The target is the transcriptional repressor TraM from Alphaproteobacteria: MPDIRSLELKPDCSKHAIETILAELEQDELERLAIDIIREQRCRLAKAQELYELLGALEQGSGEDFLVDQRRHEYRLALVMMKAYHPIAATVINKLGYMPPLPEDMIRQ

The starting design is an 89-residue minibinder: GKELIEALMEVGVSKEQAEKFLEIAQKLLKYSKGGKQQTVDYAIIIAGQFLTDKQVFMLRKLLEELKEKVKNTDELIDKIKDVLRKVMQ

Computed backbone of the complex, before any changes:
Amino acid sequence: MPDIRSLELKPDCSKHAIETILAELEQDELERLAIDIIREQRCRLAKAQELYELLGALEQGSGEDFLVDQRRHEYRLALVMMKAYHPIAATVINKLGYMPPLPEDMIRQ
Amino acid sequence: GKELIEALMEVGVSKEQAEKFLEIAQKLLKYSKGGKQQTVDYAIIIAGQFLTDKQVFMLRKLLEELKEKVKNTDELIDKIKDVLRKVMQ
């Protein structure tokens, strides 16, 4: 008979699971994955910052309408995603051993 | 170096953790070959694990501005400690 506590979502050992996946990758595969994760981290941070600034302006104005509440919800989601990606990106970069160049950054040269 | 360690300790990071973080970050930042954007991105990723969300937003703005003013990655790295101290105050 399964234990009722095993039916609850235990804290995900996501760092360990991530490290297990990374240990299986060759260097070029790891770099490709790291680039994708860094892109996601950059995107999540930019979105959270955009919403932070938008909410600051809205709360200085009228504030408290339904649209402000919807923007707060979006901001909370963006924050959760941003906060999750800091340690994920750090873990992948630490395994890779360097901060890889992103192709889109090199084009502007 | 010692100023960055002191700044991290002001936000609750132990001295031992701050020293290890600095060593790893400096090694990885100096290994970053393309330069300034990689240094900014990595600094945000590492420091963001210990900063509040508002501090991360300030850090990003200040580092993106600094990136445009400095000549190269070495100058950027030298000035990152001042930016982090300002953000943590």

The site on TraM is mostly helical. One stretch presents Arg42, Leu45, Gln49 and Tyr52, and another runs from Tyr75 to Asn94, followed by a loop from Gly97 to Pro101 and then Asp105 and Met106. The starting binder meets this surface mainly with its third and fourth helices. Nothing here is measured at the bench: the structures and all effects on binding are computed predictions. Each mutant is built on and compared with the reference, the best design so far, which at first is the starting sequence. Mutations always refer to the binder.

What happens with D41Y/I44T/F57Y, spread over helices 3 and 4? The predicted loss is large, and the mutant cannot be placed on TraM with any certainty. In the reference, binder Asp41 forms a salt bridge with target Arg42, binder Ile44 grazes the surface, and binder Phe57 nestles among TraM's Leu45, Ala48, Gln49, Tyr52, Tyr75 and Met82. Without a reliable structure, the blame cannot be divided.

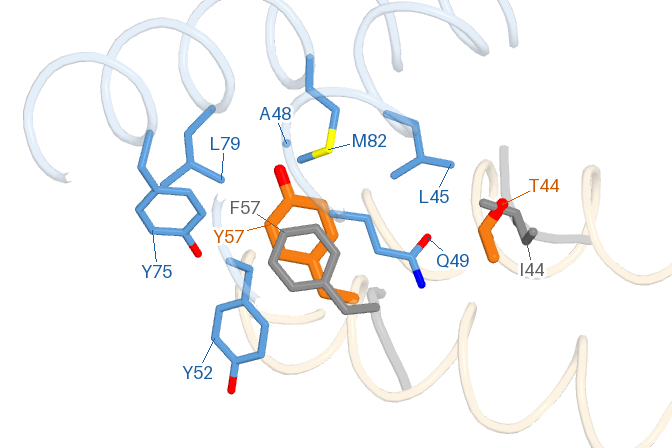
F57Y and I44T with target residues including Leu45, Tyr52 and Tyr75; old side chains are gray, new ones orange and the target's blue. Only one of the repeated predictions is pictured each time, with dashes for its possible hydrogen bonds; the text follows the consensus of the predictions, so the two can differ.

How does Q37L/I44S/K61S fare on the same two helices? The modelled interface deteriorates sharply. Binder Leu37 only brushes target Asp105, where glutamine had packed, and binder position 44 stays marginal. The new Ser61 hydrogen-bonds to target Gln49, but binder Gln38 loses its hydrogen bond to the backbone of target Met99. A gained bond can come with a looser fit elsewhere.

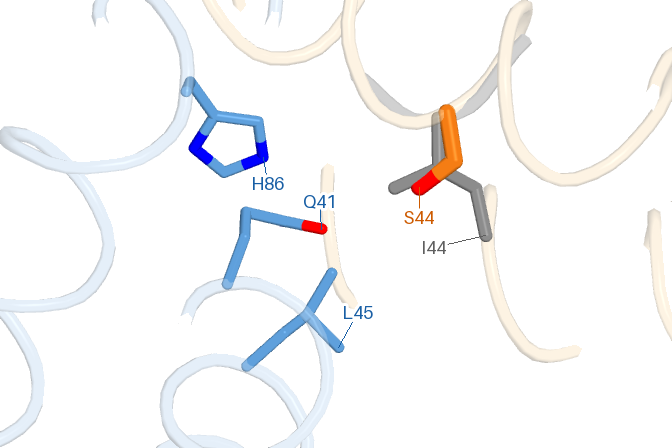
I44S beside target Gln41, Leu45 and His86.

What about Y31N/D41N/F57L? This set is expected to hurt. Binder loop residue 31 lets go of target Tyr98, and Asn41 trades the salt bridge with target Arg42 for a hydrogen bond to target Asp105. Binder Leu57 still reaches TraM's Ala48, Gln49 and Tyr52, but no longer Leu45, Tyr75 or Met82. Any of these changes could contribute.

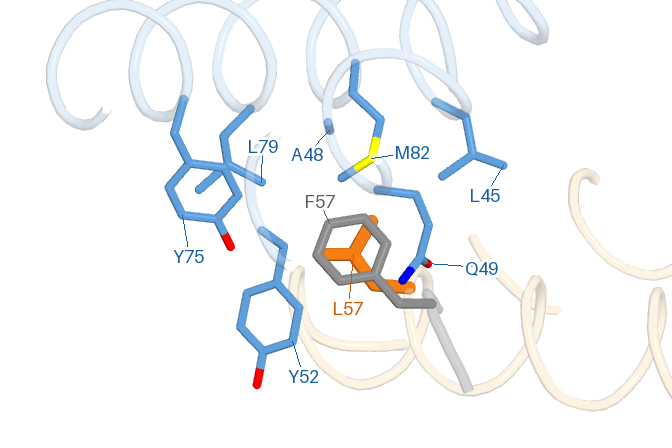
F57L among target Leu45, Ala48, Gln49, Tyr52 and Tyr75.

What comes of K20R/L29P/Q37M, in helix 2, a loop and helix 3? The modelled interface improves, and this mutant becomes the reference. Neither Arg20 nor Pro29 holds a steady contact with TraM, and Met37 rests on target Asp105 as glutamine did. The differences lie nearby: binder Tyr31 gains target Ile93 and Met99, while binder Gln38 loses part of its hold on the target loop. Proline may reshape the binder's own loop, but no mutation can be credited alone.

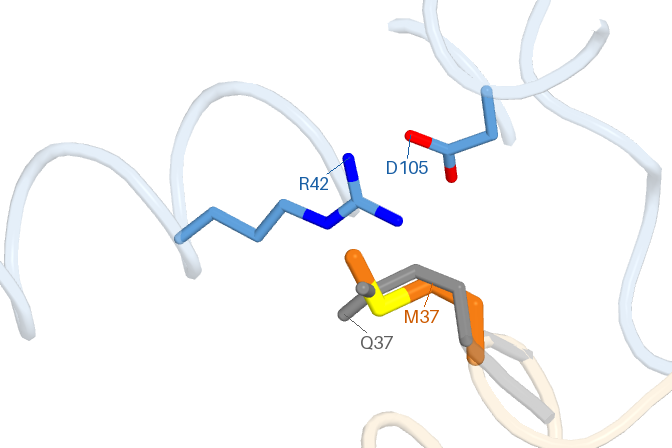
Q37M next to target Arg42 and Asp105.

Where does K30N/Y31L/Q49E lead? To a large predicted loss. In the binder loop, Asn30 gives up target Gly97, and Leu31 no longer packs against target Ile93 or Met99, though it forms a backbone hydrogen bond with the latter. On helix 3, binder Glu49 keeps target Ala90 but drops His86 and Pro87. The backbone bond from binder Leu51 to target Lys83 also goes, so separate parts of the interface thin out together.

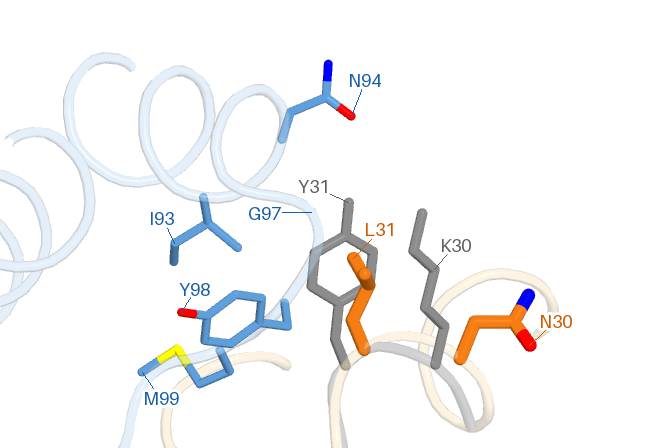
Y31L and K30N facing target Ile93, Gly97, Tyr98 and Met99.

Does K69E, a charge reversal on helix 4, make a difference? The prediction is essentially unchanged, and the mutation is not kept. Neither lysine nor glutamate makes lasting contact with TraM here, which probably explains the indifference.

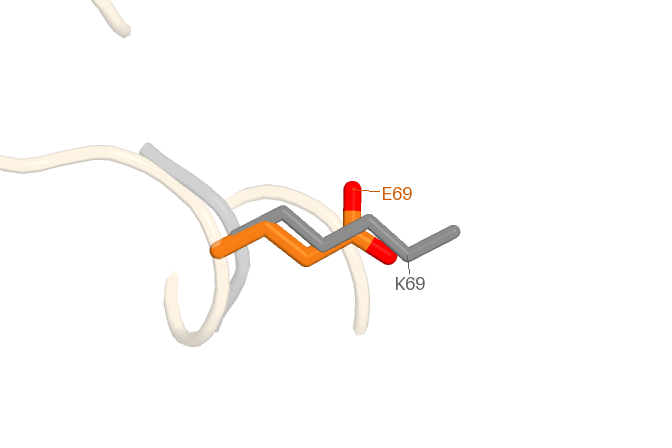
K69E, with no target residue close enough to draw.

What does F57D do on its own? It is expected to hurt badly. Aspartate merely skims target Gln49, abandoning the broad patch that the ring covered, and binder Lys54, Val56 and Arg60 lose packing too. A short, charged side chain is probably a poor match for this largely nonpolar surface, where little would repay it for shedding water.

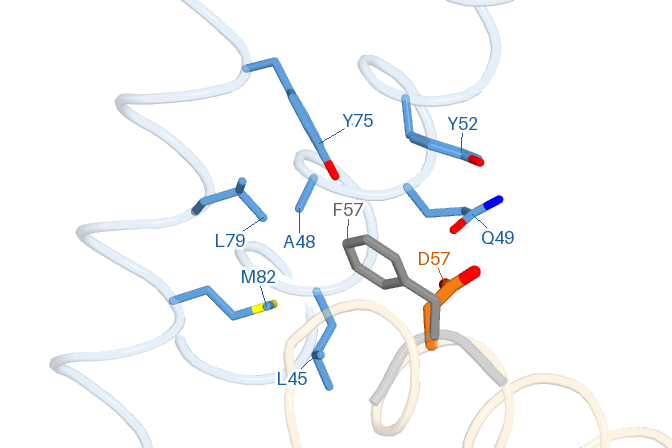
F57D amid target Leu45, Gln49, Tyr52, Tyr75 and Met82.

And K54R/F57V/R60Q, all along helix 4? The result is a predicted loss. Binder Arg54 leaves target Tyr52, Val57 reaches only target Gln49, and Gln60 keeps target Leu45 without arginine's hydrogen bond to target Gln49. New contacts appear elsewhere, including a backbone hydrogen bond from binder Gly48 to target Lys83, but apparently do not compensate.

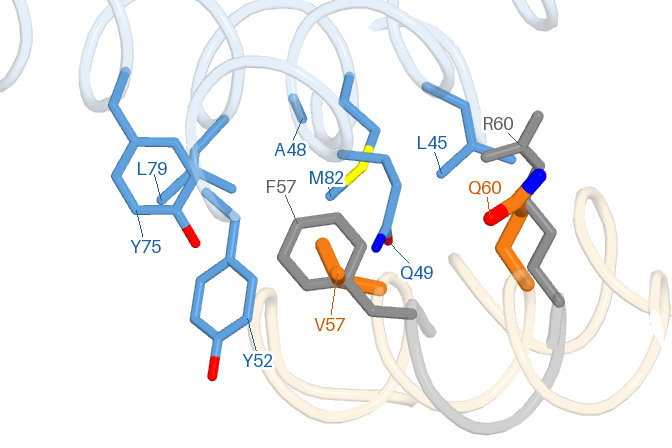
F57V and R60Q against target Leu45, Gln49 and Tyr52.

How does the neutral substitution F57N compare with the reference? The modelled interface deteriorates severely. Asparagine touches and hydrogen-bonds to target Gln49 but leaves the rest of the patch, while binder Arg60 loses its own bond to that glutamine. Since both asparagine and aspartate fare poorly, charge alone is an unlikely explanation; the missing nonpolar bulk fits better.

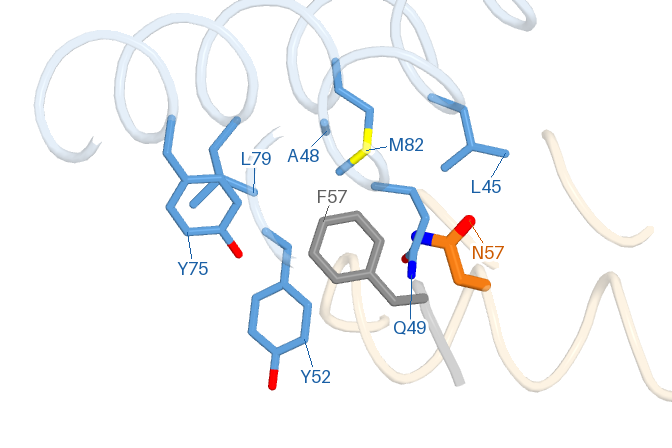
F57N with target Gln49, Tyr52, Tyr75 and Met82.

What is the effect of I46M/D53L/K61G? Together they are expected to hurt, despite wider packing. Binder Met46 adds target Ile93, and Leu53 lies against TraM's Tyr75, Leu79 and Met82. The price is binder Asp53's hydrogen bond to target Tyr75 and binder Lys61's salt bridge with target Glu53. Those polar links may be worth more than the added packing, and glycine may also destabilize helix 4.

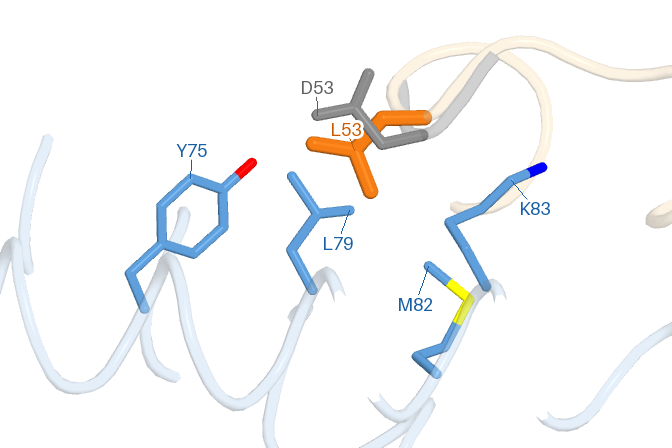
D53L near target Tyr75, Leu79, Met82 and Lys83.

What if Q38Y puts an aromatic ring on helix 3? A large predicted loss follows. Tyrosine keeps glutamine's contact with target Met99 and extends to target Pro101 and Asp105, while binder Tyr31 loses its hold on that methionine. The ring may disturb how the binder sits against the loop, but the contacts do not explain a loss this big.

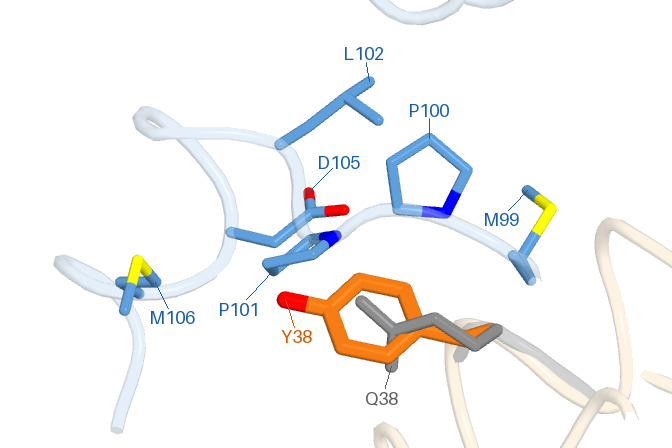
Q38Y alongside target Met99, Pro101 and Asp105.

How does G34V, near the start of helix 3, turn out? It is a predicted gain and is carried into the reference. Glycine had no stable partner, whereas valine packs against target Met106. The binder also settles differently: its Arg20 now hydrogen-bonds to the side chain and backbone of target Asn94, and its Ile24 meets target Gly97, while its Tyr31 withdraws from target Ile93, Gly97 and Tyr98. A small hydrophobic addition seems to bring helix 2 into play.

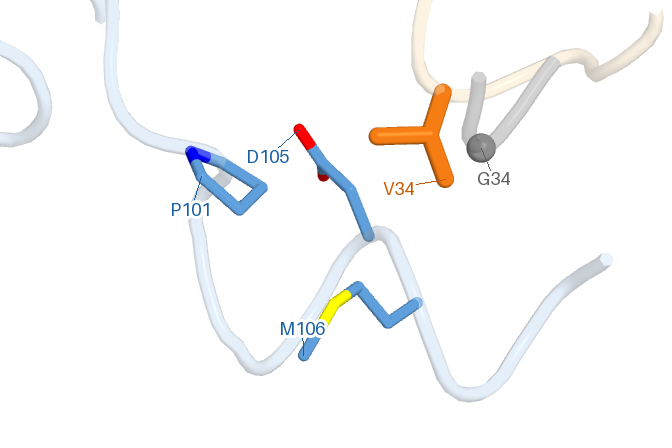
G34V by target Pro101, Asp105 and Met106, with the old binder laid onto the new pose.

What follows from reversing a helix 2 charge with R20E? The modelled interface deteriorates greatly. Glutamate loses the hydrogen bonds to target Asn94 and only grazes target Lys15. Binder Ile24 comes off the target loop as binder Tyr31 returns to it. Arginine can donate a hydrogen bond to a backbone carbonyl and glutamate cannot, which may be why arginine suits this arrangement.

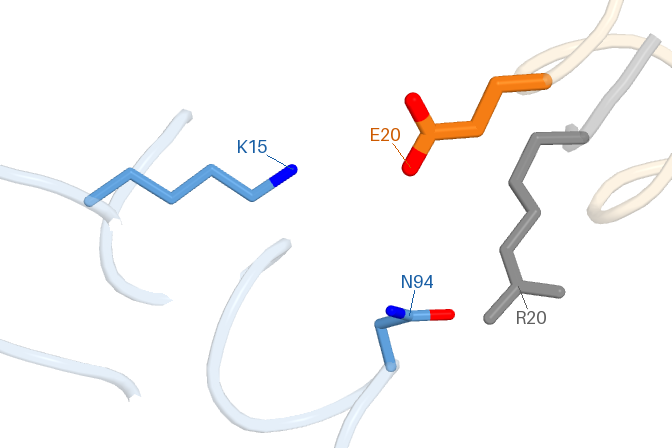
R20E with target Lys15 and Asn94, the old binder superimposed on the new pose.

What about D41T, in the middle of helix 3? It is expected to hurt a great deal. Threonine hydrogen-bonds to target Arg42, packs against target Met99 and removes a negative charge from the vicinity of target Asp105, all of which sounds reasonable. Yet the salt bridge with target Arg42 is gone, as are binder Arg20's bonds to target Asn94. The charge pair plausibly helps position the whole binder.

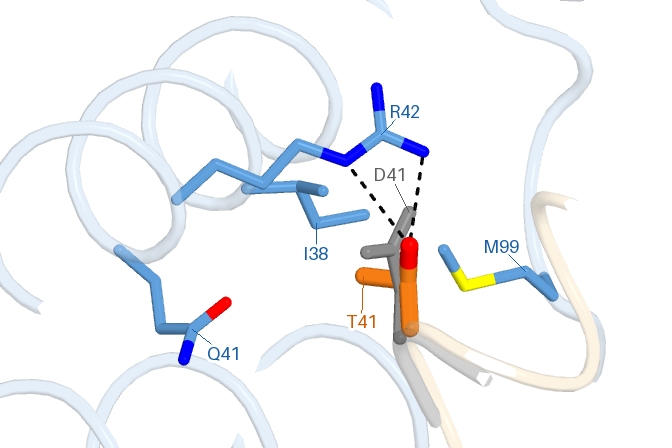
D41T among target Ile38, Gln41, Arg42 and Met99.

Does I44Q change the picture? The modelled interface holds about level, and the reference keeps isoleucine. Glutamine leans on target Leu45 just as isoleucine does, although binder Ile24 and Val56 shed some packing. This helix 3 position seems able to accept a polar side chain that preserves the contact.

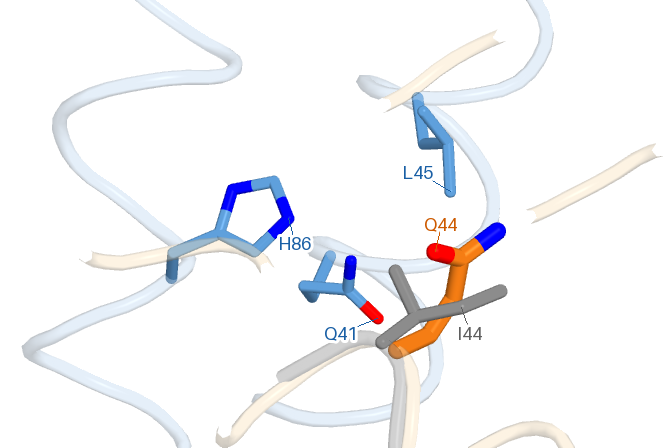
I44Q next to target Gln41, Leu45 and His86.

What does R60F bring to helix 4? Neither a predicted gain nor a loss, so arginine stays. Phenylalanine retains target Leu45, drops target Ala46 and packs against target Gln49 instead of hydrogen-bonding to it. Ring packing may roughly repay the lost bond.

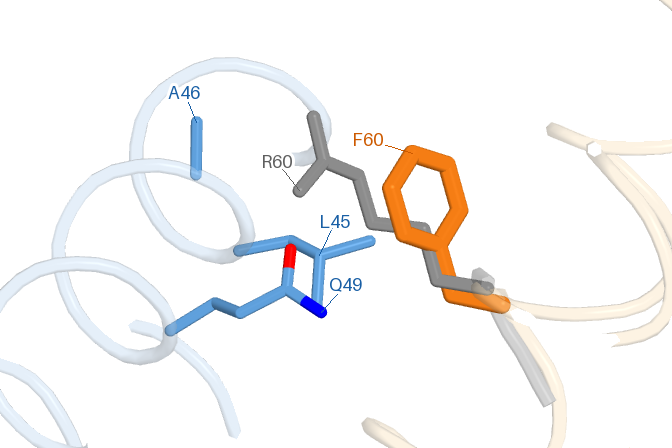
R60F over target Leu45, Ala46 and Gln49.

How does G48S/L51F/K54F fare, around the turn between helices 3 and 4? The predicted loss is large. Binder Gly48 and Leu51 both offered backbone hydrogen bonds to target Lys83; now Ser48 rests on target His86 and Phe51 has no lasting contact. Binder Phe54 still meets target Tyr52, but binder Arg20 parts from target Asn94. Bulkier side chains may shift the turn, though their effects cannot be separated.

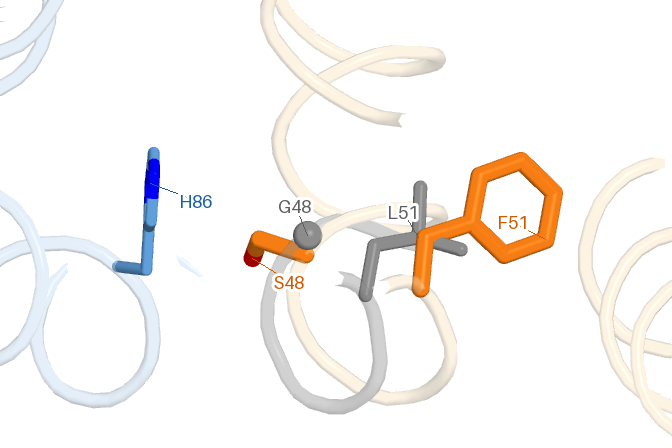
G48S and L51F near target His86.

The best design overall carries K20R/L29P/G34V/Q37M, with a confidently modelled interface and a large predicted gain over the start. Its sequence is: GKELIEALMEVGVSKEQAERFLEIAQKLPKYSKVGKMQTVDYAIIIAGQFLTDKQVFMLRKLLEELKEKVKNTDELIDKIKDVLRKVMQ

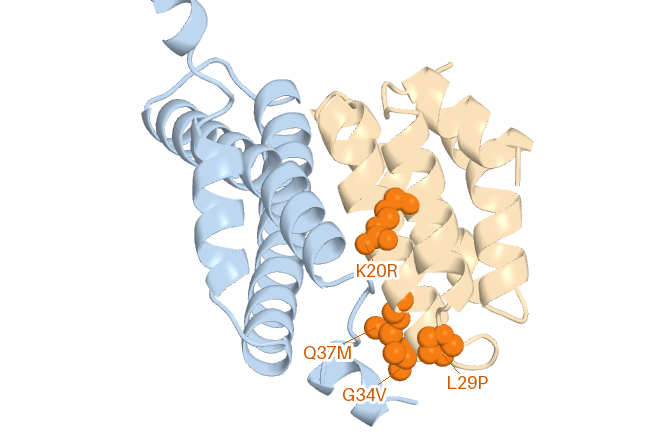
The whole final complex, with TraM pale blue, the binder pale orange and side chains that differ from the start as orange spheres.

For a TraM binder, the predictions favor a large nonpolar side chain at position 57, with phenylalanine the best tried, covering target Leu45, Ala48, Gln49, Tyr52 and Tyr75. They favor a negative charge at binder position 41 opposite target Arg42, a small hydrophobic residue such as valine at 34 against target Met106, and arginine at 20 to hydrogen-bond with target Asn94. Beside the target's Met99 loop, glutamine is preferred to tyrosine at binder position 38.

With less certainty, since the evidence comes from combined mutations, they also favor keeping binder Gly48 and Leu51, whose backbones engage target Lys83, along with binder Asp53 for target Tyr75 and binder Lys61 for target Glu53. There is some freedom at binder positions 44, 60 and 69, which tolerate glutamine, phenylalanine and glutamate respectively. The predictions argue against short polar residues at 57, an acid at 20, and giving up the salt bridge at 41 for neutral contacts.